# Tuning a minibinder against thioredoxin

The surface of thioredoxin covered by this binder consists mainly of a short helix and the loops on either side of it. It offers a mixture of nonpolar side chains, charged groups and exposed backbone. The binder, a helical miniprotein of 65 residues, meets it with its first and third helices.

Target sequence: MTTTHSIPVVDDDHFTAEVLEAERPVLVDFTAAWCPPCRMMKPVLEELAAERDDLAIVQVDVEDSTITAARYGVLSMPTFILFRGGAPVTQLVGARPKRRLERELDAVL

Starting binder sequence: DQEMAAERAKRMLMRIYKRQYNKPKGKKLKESIEKDIAFIETGGYTEEDFKKILQENADLAEEAL

Predicted complex (target, then binder):
Amino acid sequence: MTTTHSIPVVDDDHFTAEVLEAERPVLVDFTAAWCPPCRMMKPVLEELAAERDDLAIVQVDVEDSTITAARYGVLSMPTFILFRGGAPVTQLVGARPKRRLERELDAVL
Amino acid sequence: DQEMAAERAKRMLMRIYKRQYNKPKGKKLKESIEKDIAFIETGGYTEEDFKKILQENADLAEEAL
């Protein structure tokens, strides 16, 4: 049985090491437990993580990791930011279907 | 829209404020957050204003470490 591809949660203390210093691009899902569109996106992200090796995918809970969310000005959830080389390269606000998210990521990868 | 963004910005600032409440180096940050929450409550401001406020206080939180 293959290991499930759970999406790691990264907090304020680990964001620099896990996201900014990562060797691969990292797609960060800024999410909140009270956010129904955020919950709808979790299976989409799990599918992408299982299908792709060209990026890592993590979640940041905006209530637990408030300093990170504030640094990137995240006021709407979900917000997806793709990081590459320690810098944000695209920002996508709002839930969206898997196919659209893939197209948006492929345009900058 | 703007009312939702203002409430979210205040929640984020209050969470940063509470995390710094007992830290000895956090006075400047706490004063900044108190001022910014009061500012947000006066109304008439944009989502871009809130993003700037959040970014500035995140920078101060890093300095207060």
């Amino acid at each position: 049985m293959t290991t499930t591809h759970s999406i790691p949660v990264v907090d304020d203390d680990h964001f620099t090491a896990e996201v900014l210093e990562a060797e691969r691009p990292v797609l960060v899902d800024f999410t909140a437990a009270w956010c129904p569109p955020c919950r709808m996106m979790k299976p989409v992200l799990e599918e992408l993580a299982a299908e792709r090796d060209d990026l890592a995918i993590v979640q940041v809970d905006v209530e637990d990791s408030t300093i990170t969310a504030a640094r990137y000005g995240v006021l709407s959830m979900p917000t997806f930011i793709l990081f590459r080389g320690g810098a944000p390269v695209t920002q996508l606000v709002g839930a969206r279907p898997k196919r659209r998210l893939e197209r948006e990521l492929d345009a900058v990868l | 829209d703007q009312e939702m963004a203002a409430e979210r910005a205040k929640r984020m600032l209050m969470r940063i404020y509470k995390r710094q409440y007992n830290k000895p180096k956090g006075k400047k940050l706490k004063e900044s957050i108190e001022k910014d929450i009061a500012f947000i409550e006066t109304g008439g401001y944009t989502e871009e204003d809130f993003k700037k406020i959040l970014q500035e206080n995140a920078d101060l939180a890093e300095e207060a470490l």

All structures and binding effects here are computed, so experiments might tell a different story.

At the start, binder helix 1 reaches from target L75 past T66 to the acidic E63 and D12, while helix 3 lies against target A70, R71, G73 and L75. Every mutation is made in the binder, and each variant is built on and compared with the reference, the best design so far.

## Helix 3 beside target L75

Predicted affinity turns out higher after the mutation of E to M at position 47. Binder E47 rests against target L75, whereas M47 only grazes it, and binder R8 gains a contact with target M77. The benefit may come from removing a charge beside a nonpolar side chain, or from the adjustment at R8. M47 is carried forward.

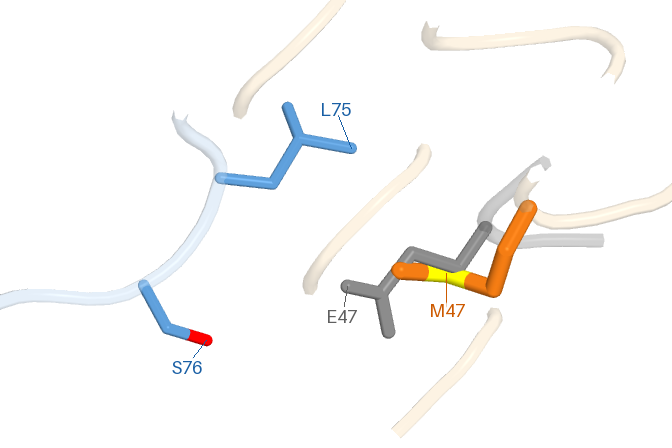
E to M at position 47 near target L75 and S76, with the old side chain gray, the new one orange and target residues blue. Only one of the repeated predictions is pictured each time, with dashes for its possible hydrogen bonds; the text goes by what most predictions agree on, which may be fewer bonds.

## The charged contacts at target E63 and R71

With R to K at position 15, the modelled interaction is severely undermined. Binder R15 forms a salt bridge with target E63, hydrogen bonds to its backbone and to T66, and lies against both residues. The variant cannot be placed reliably on the target. Lysine keeps the charge but has fewer ways to donate hydrogen bonds, which may matter in this particular sequence. The reference stays as it is.

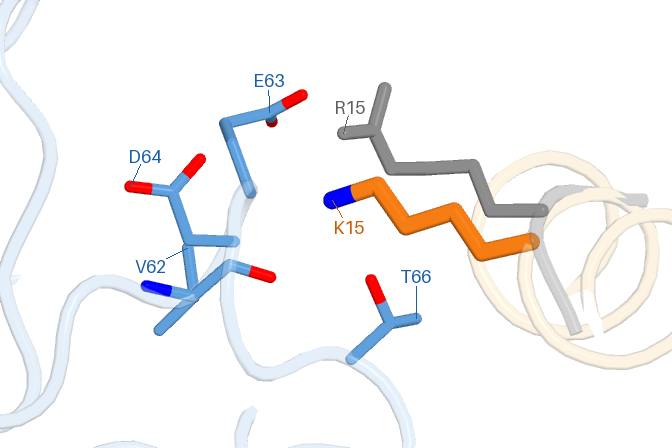
R to K at position 15, laid onto the earlier design's pose, with target V62, E63, D64 and T66.

The next change pairs R to K at position 15 with D to A at position 59, and the predicted effect is a tighter hold. Binder K15 keeps the salt bridge and backbone hydrogen bond with target E63 and still touches T66, though without a hydrogen bond. Binder A59 gives up the salt bridge that D59 makes with target R71. Meanwhile, binder Q55 gains a hydrogen bond to the R71 backbone, and binder R8 leaves target M77.

Since K15 alone fares badly, A59 appears to make it acceptable, perhaps by letting helix 3 settle differently. A59 is not tested alone, so the gain over the reference belongs to the pair, and both are kept. A mutation's effect can depend on the sequence around it.

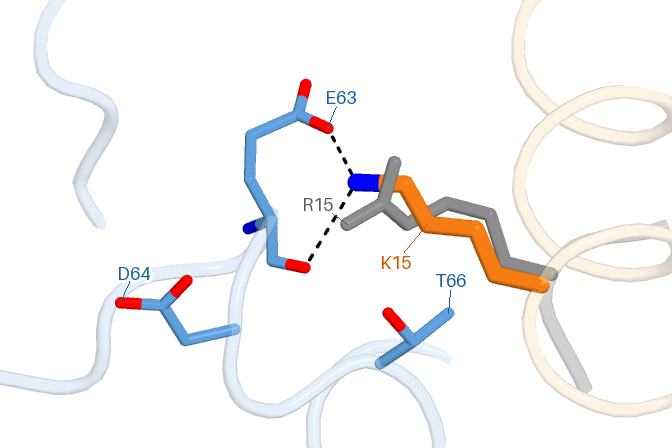
R to K at position 15, with target E63, D64 and T66.

## The binder's tail and helix 2

In summary, L to Q at position 65 is a predicted improvement. Binder L65, the last residue of the chain, has no lasting contact with the target, and Q65 just brushes target I67. So faint a contact explains little, although a polar side chain may suit an exposed chain end. Q65 joins the reference.

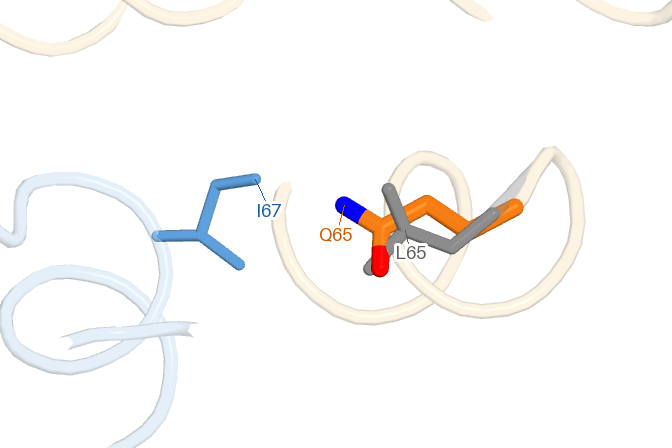
L to Q at position 65, with target I67.

With K to I introduced at position 30, the computed affinity falls sharply. Binder K30 sits on helix 2 and makes no steady contact with the target, yet the variant has no dependable binding pose. The contacts do not explain this, though an effect on the binder's own fold is possible. K30 stays.

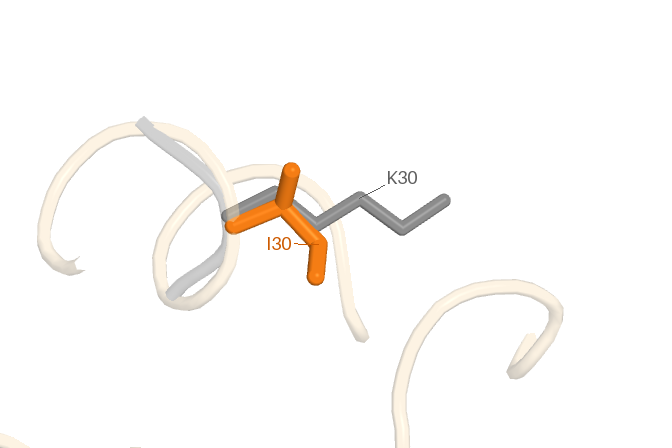
K to I at position 30, with no target residue close enough to be drawn.

## Around target E63, T66 and I67

In the variant with K to A at position 15, predicted recognition of the target is far poorer than in the reference. Binder K15 engages the charge and backbone of target E63 and leans on T66, while the alanine variant yields no trustworthy pose. A methyl group can make neither polar interaction, which suggests that this site needs a long, positive side chain. K15 is retained.

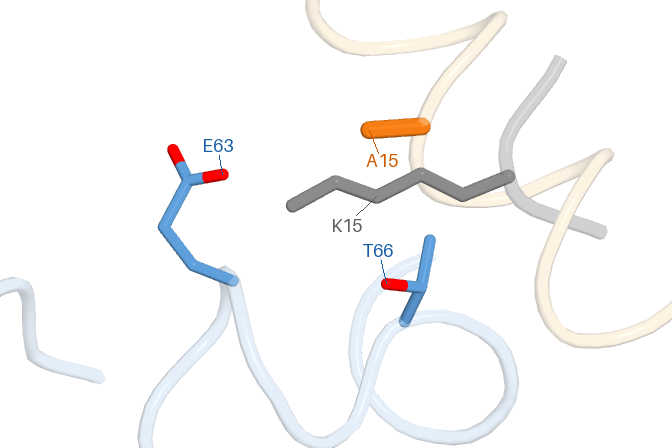
K to A at position 15, laid onto the earlier design's pose, with target E63 and T66.

Modelled affinity following A to D at position 61 turns out much lower. Binder A61, on helix 3, sits against target I67, and the position of the aspartate variant on the target is uncertain. A carboxylate would probably have to shed water beside this nonpolar residue with little in return. The reference keeps A61.

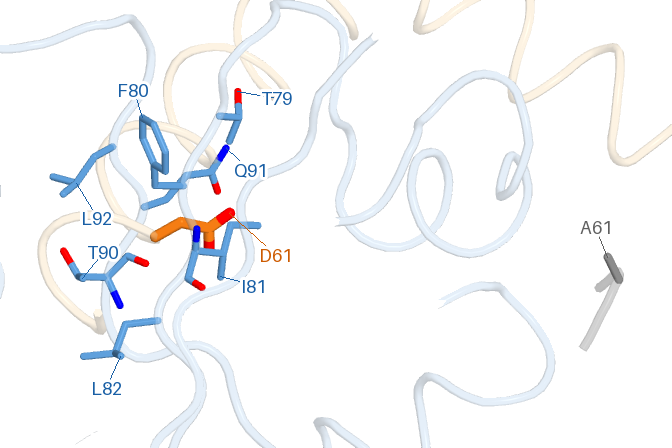
A to D at position 61, laid onto the earlier design's pose, with target T79 to L82 and T90 to L92.

The mutation of I to F at position 16 greatly weakens the predicted interaction. Binder I16, on helix 1, fits against target T66 and I67, but no convincing arrangement emerges with F16. Both side chains are hydrophobic, so the likely problem is shape: the ring may be too large for the space. I16 remains.

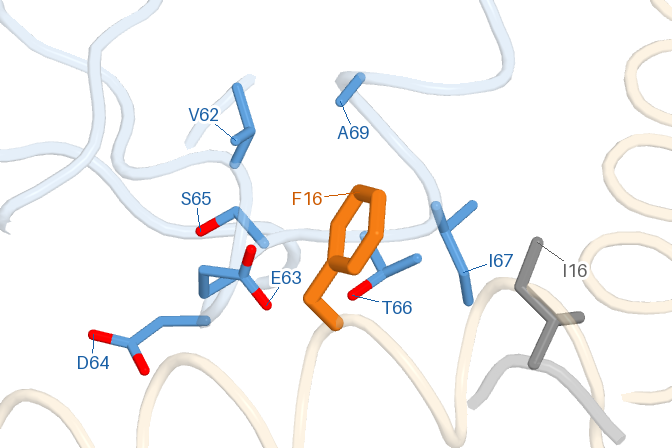
I to F at position 16, laid onto the earlier design's pose, with target V62 to I67 and A69.

## Along the target from R71 to L75

When the change is R to A at position 8, the binder's expected hold is far looser. Binder R8, on helix 1, lies against target L75 and hydrogen bonds to its backbone. The variant has no reliable pose, plausibly because alanine has neither the reach nor the side-chain donors for that role. Arginine can thus be valuable even without an acidic partner, and R8 is kept.

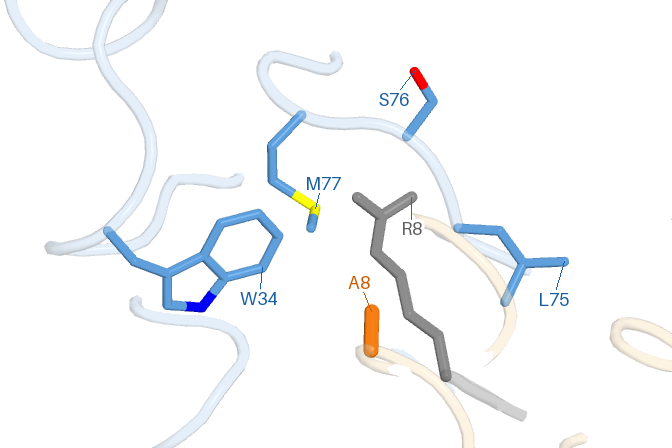
R to A at position 8, with target W34, L75, S76 and M77.

The mutation of A to T at position 5 amounts to a predicted setback. Binder A5 lightly touches target L75, while T5 has no persistent contact. That small loss is an incomplete explanation, and threonine's lower preference for helices may contribute. A5 stays.

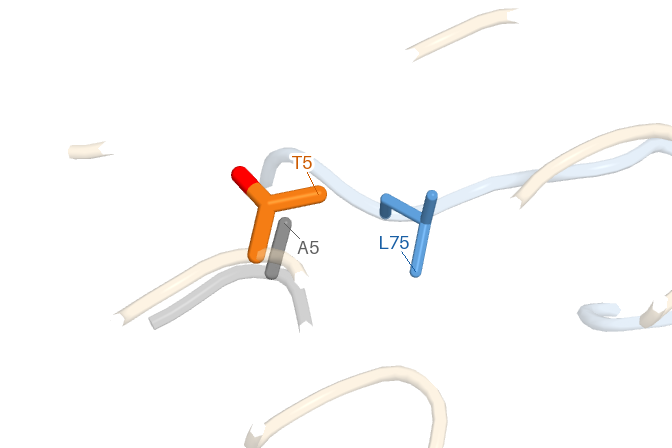
A to T at position 5, with target L75.

With M to Q introduced at position 47, the computed affinity drops. In the current reference, binder M47 is in close contact with target L75, which Q47 only skims. Methionine now outranks both glutamate and glutamine, side chains of similar length, suggesting that nonpolar character is what suits this spot. M47 is retained.

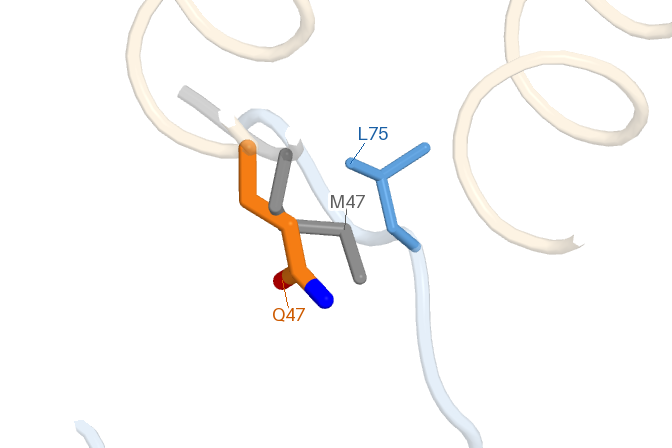
M to Q at position 47, with target L75.

In the variant with Q to M at position 55, modelled recognition is poorer than in the reference. Both binder residues make a backbone-to-backbone hydrogen bond with target A70. Q55 also rests on target R71 and hydrogen bonds to its backbone, whereas M55 contacts G73, and binder R19 gains packing against target D12. The new contacts apparently do not repay the loss of a hydrogen bond that methionine's side chain cannot supply. Q55 remains.

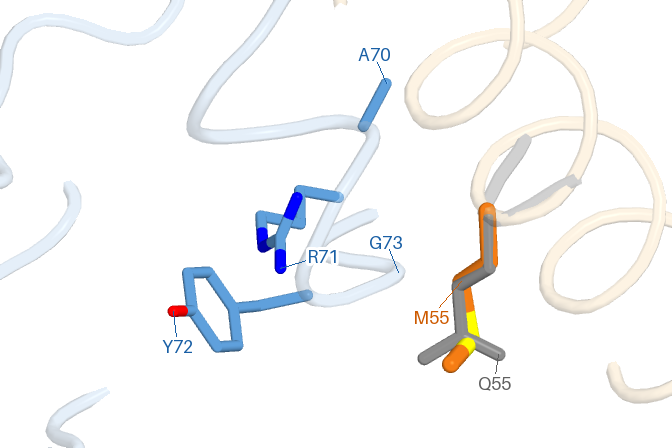
Q to M at position 55, with target A70, R71, Y72 and G73.

Predicted affinity after K to R at position 51 is essentially unchanged. Either binder residue lies against target G73 without forming a salt bridge, so the two long side chains seem to do the same job. The reference keeps K51.

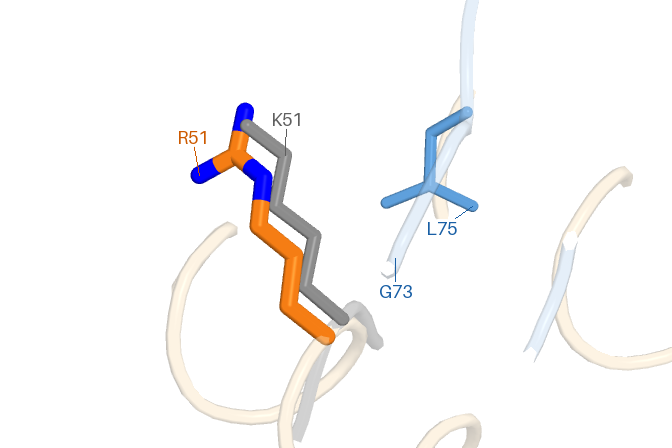
K to R at position 51, with target G73 and L75.

## Around the side chains of target I67 and L75

Through Q to F at position 20, the modelled interaction is strongly reinforced. Binder Q20, on helix 1, scarcely reaches target I67, while F20 packs against it. The ring probably shields more of this hydrophobic side chain from water. Compare position 16, where phenylalanine replaces a residue that already fits; here it seems to fill available space. F20 is carried forward.

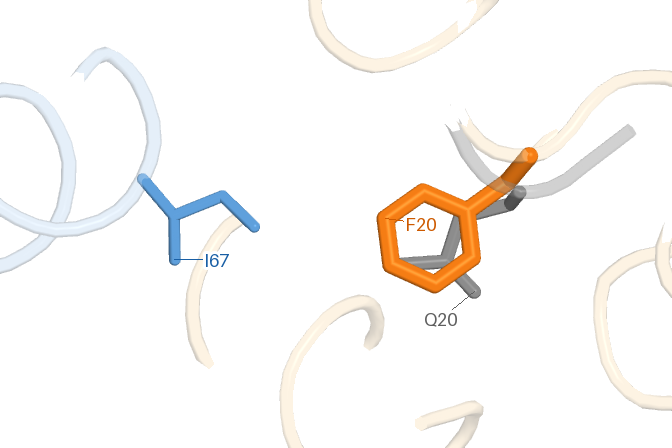
Q to F at position 20, with target I67.

The next change is F to L at position 50, and the predicted hold is tighter. Binder F50, on helix 3, makes only glancing contact with target L75, whereas L50 nestles against it. Binder A5 also closes on L75 and binder L54 on target G73, while binder M47 loses its packing on L75. The smaller side chain may let the surfaces fit together better. L50 enters the reference.

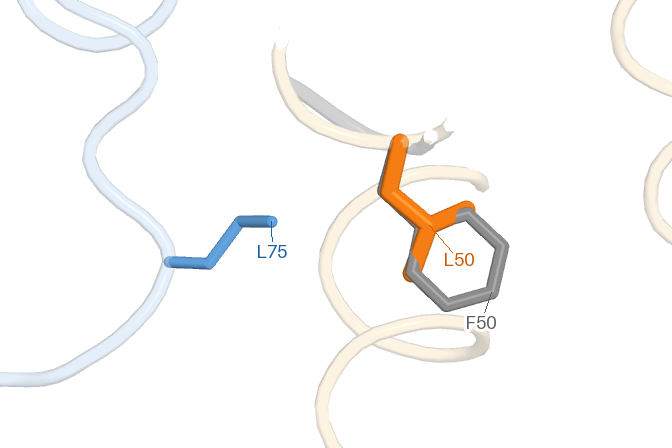
F to L at position 50, with target L75.

The mutation of E to Y at position 62 comes out as a roughly neutral change in the predictions. Binder E62 forms a salt bridge with target R71. Y62 instead lies against target I67 and R71, and binder Q55 loses its hydrogen bond to the R71 backbone. The added packing seems to balance the lost polar contacts, and E62 stays.

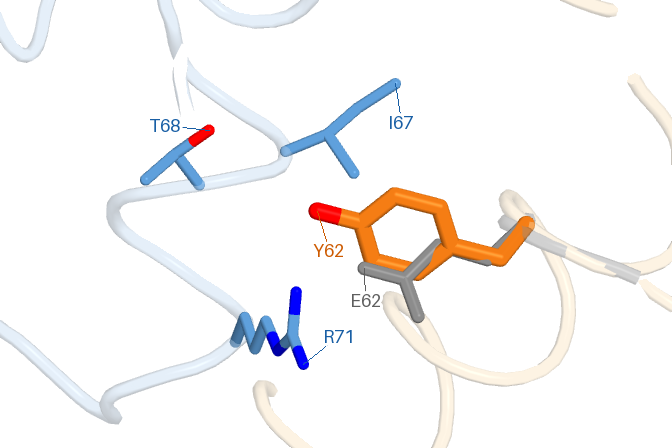
E to Y at position 62, with target I67, T68 and R71.

With A to K introduced at position 61, the expected affinity falls steeply. Binder K61 still contacts target I67, and binder Q55 gains a contact with target G73. However, binder A5, R19 and K51 lose their packing on target L75, I67 and G73, respectively, as though the longer side chain shifts the whole binder. Aspartate also fares badly here, so the site appears to prefer a small, uncharged residue. A61 is kept.

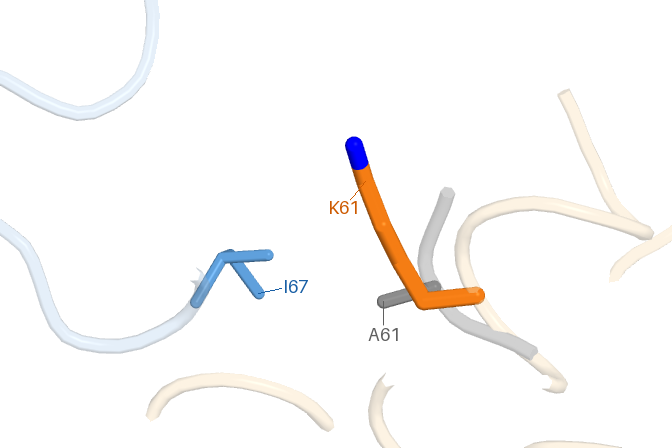
A to K at position 61, with target I67.

## The interface as a whole

The best design overall carries R to K at position 15, Q to F at 20, E to M at 47, F to L at 50, D to A at 59 and L to Q at 65. It is predicted to bind far better than the starting design, and its interface is modelled with confidence.

Final binder sequence: DQEMAAERAKRMLMKIYKRFYNKPKGKKLKESIEKDIAFIETGGYTMEDLKKILQENAALAEEAQ

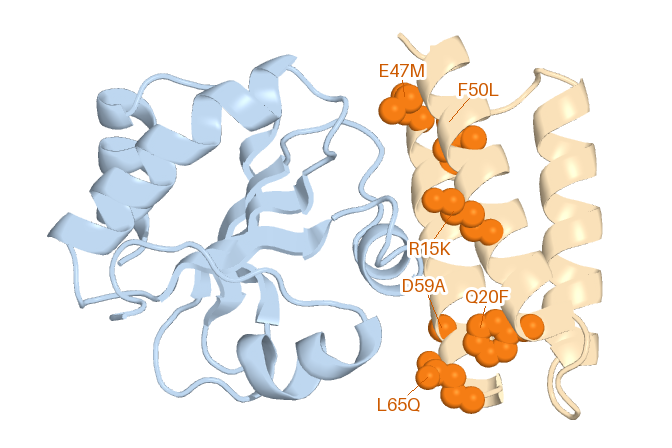
The whole final complex, with the target pale blue, the binder pale orange and the side chains that differ from the start as orange spheres.

The predictions favor well-fitted nonpolar cover for target I67 and L75. Around I67, that means binder I16, an aromatic F20 and a small A61. Around L75, it means leucine at binder position 50, alanine at 5 and methionine at 47. Binder M12, L54 and A58 cover target A70 in between, though no variant tests them.

The favored polar contacts often involve the target's backbone: binder R8 bonds to that of L75, Q55 to that of R71, and K15 to that of E63. Position 15 appears to need length and positive charge, with lysine succeeding only alongside A59. There is more freedom at binder positions 51 and 62, which tolerate arginine and tyrosine, respectively.

The predictions argue against trimming binder positions 8 or 15 to alanine, placing a ring at 16, adding charge at 61, putting polar residues at 5 or 47, or removing the amide at 55. They also disfavor isoleucine at 30, even though that position lies away from the target.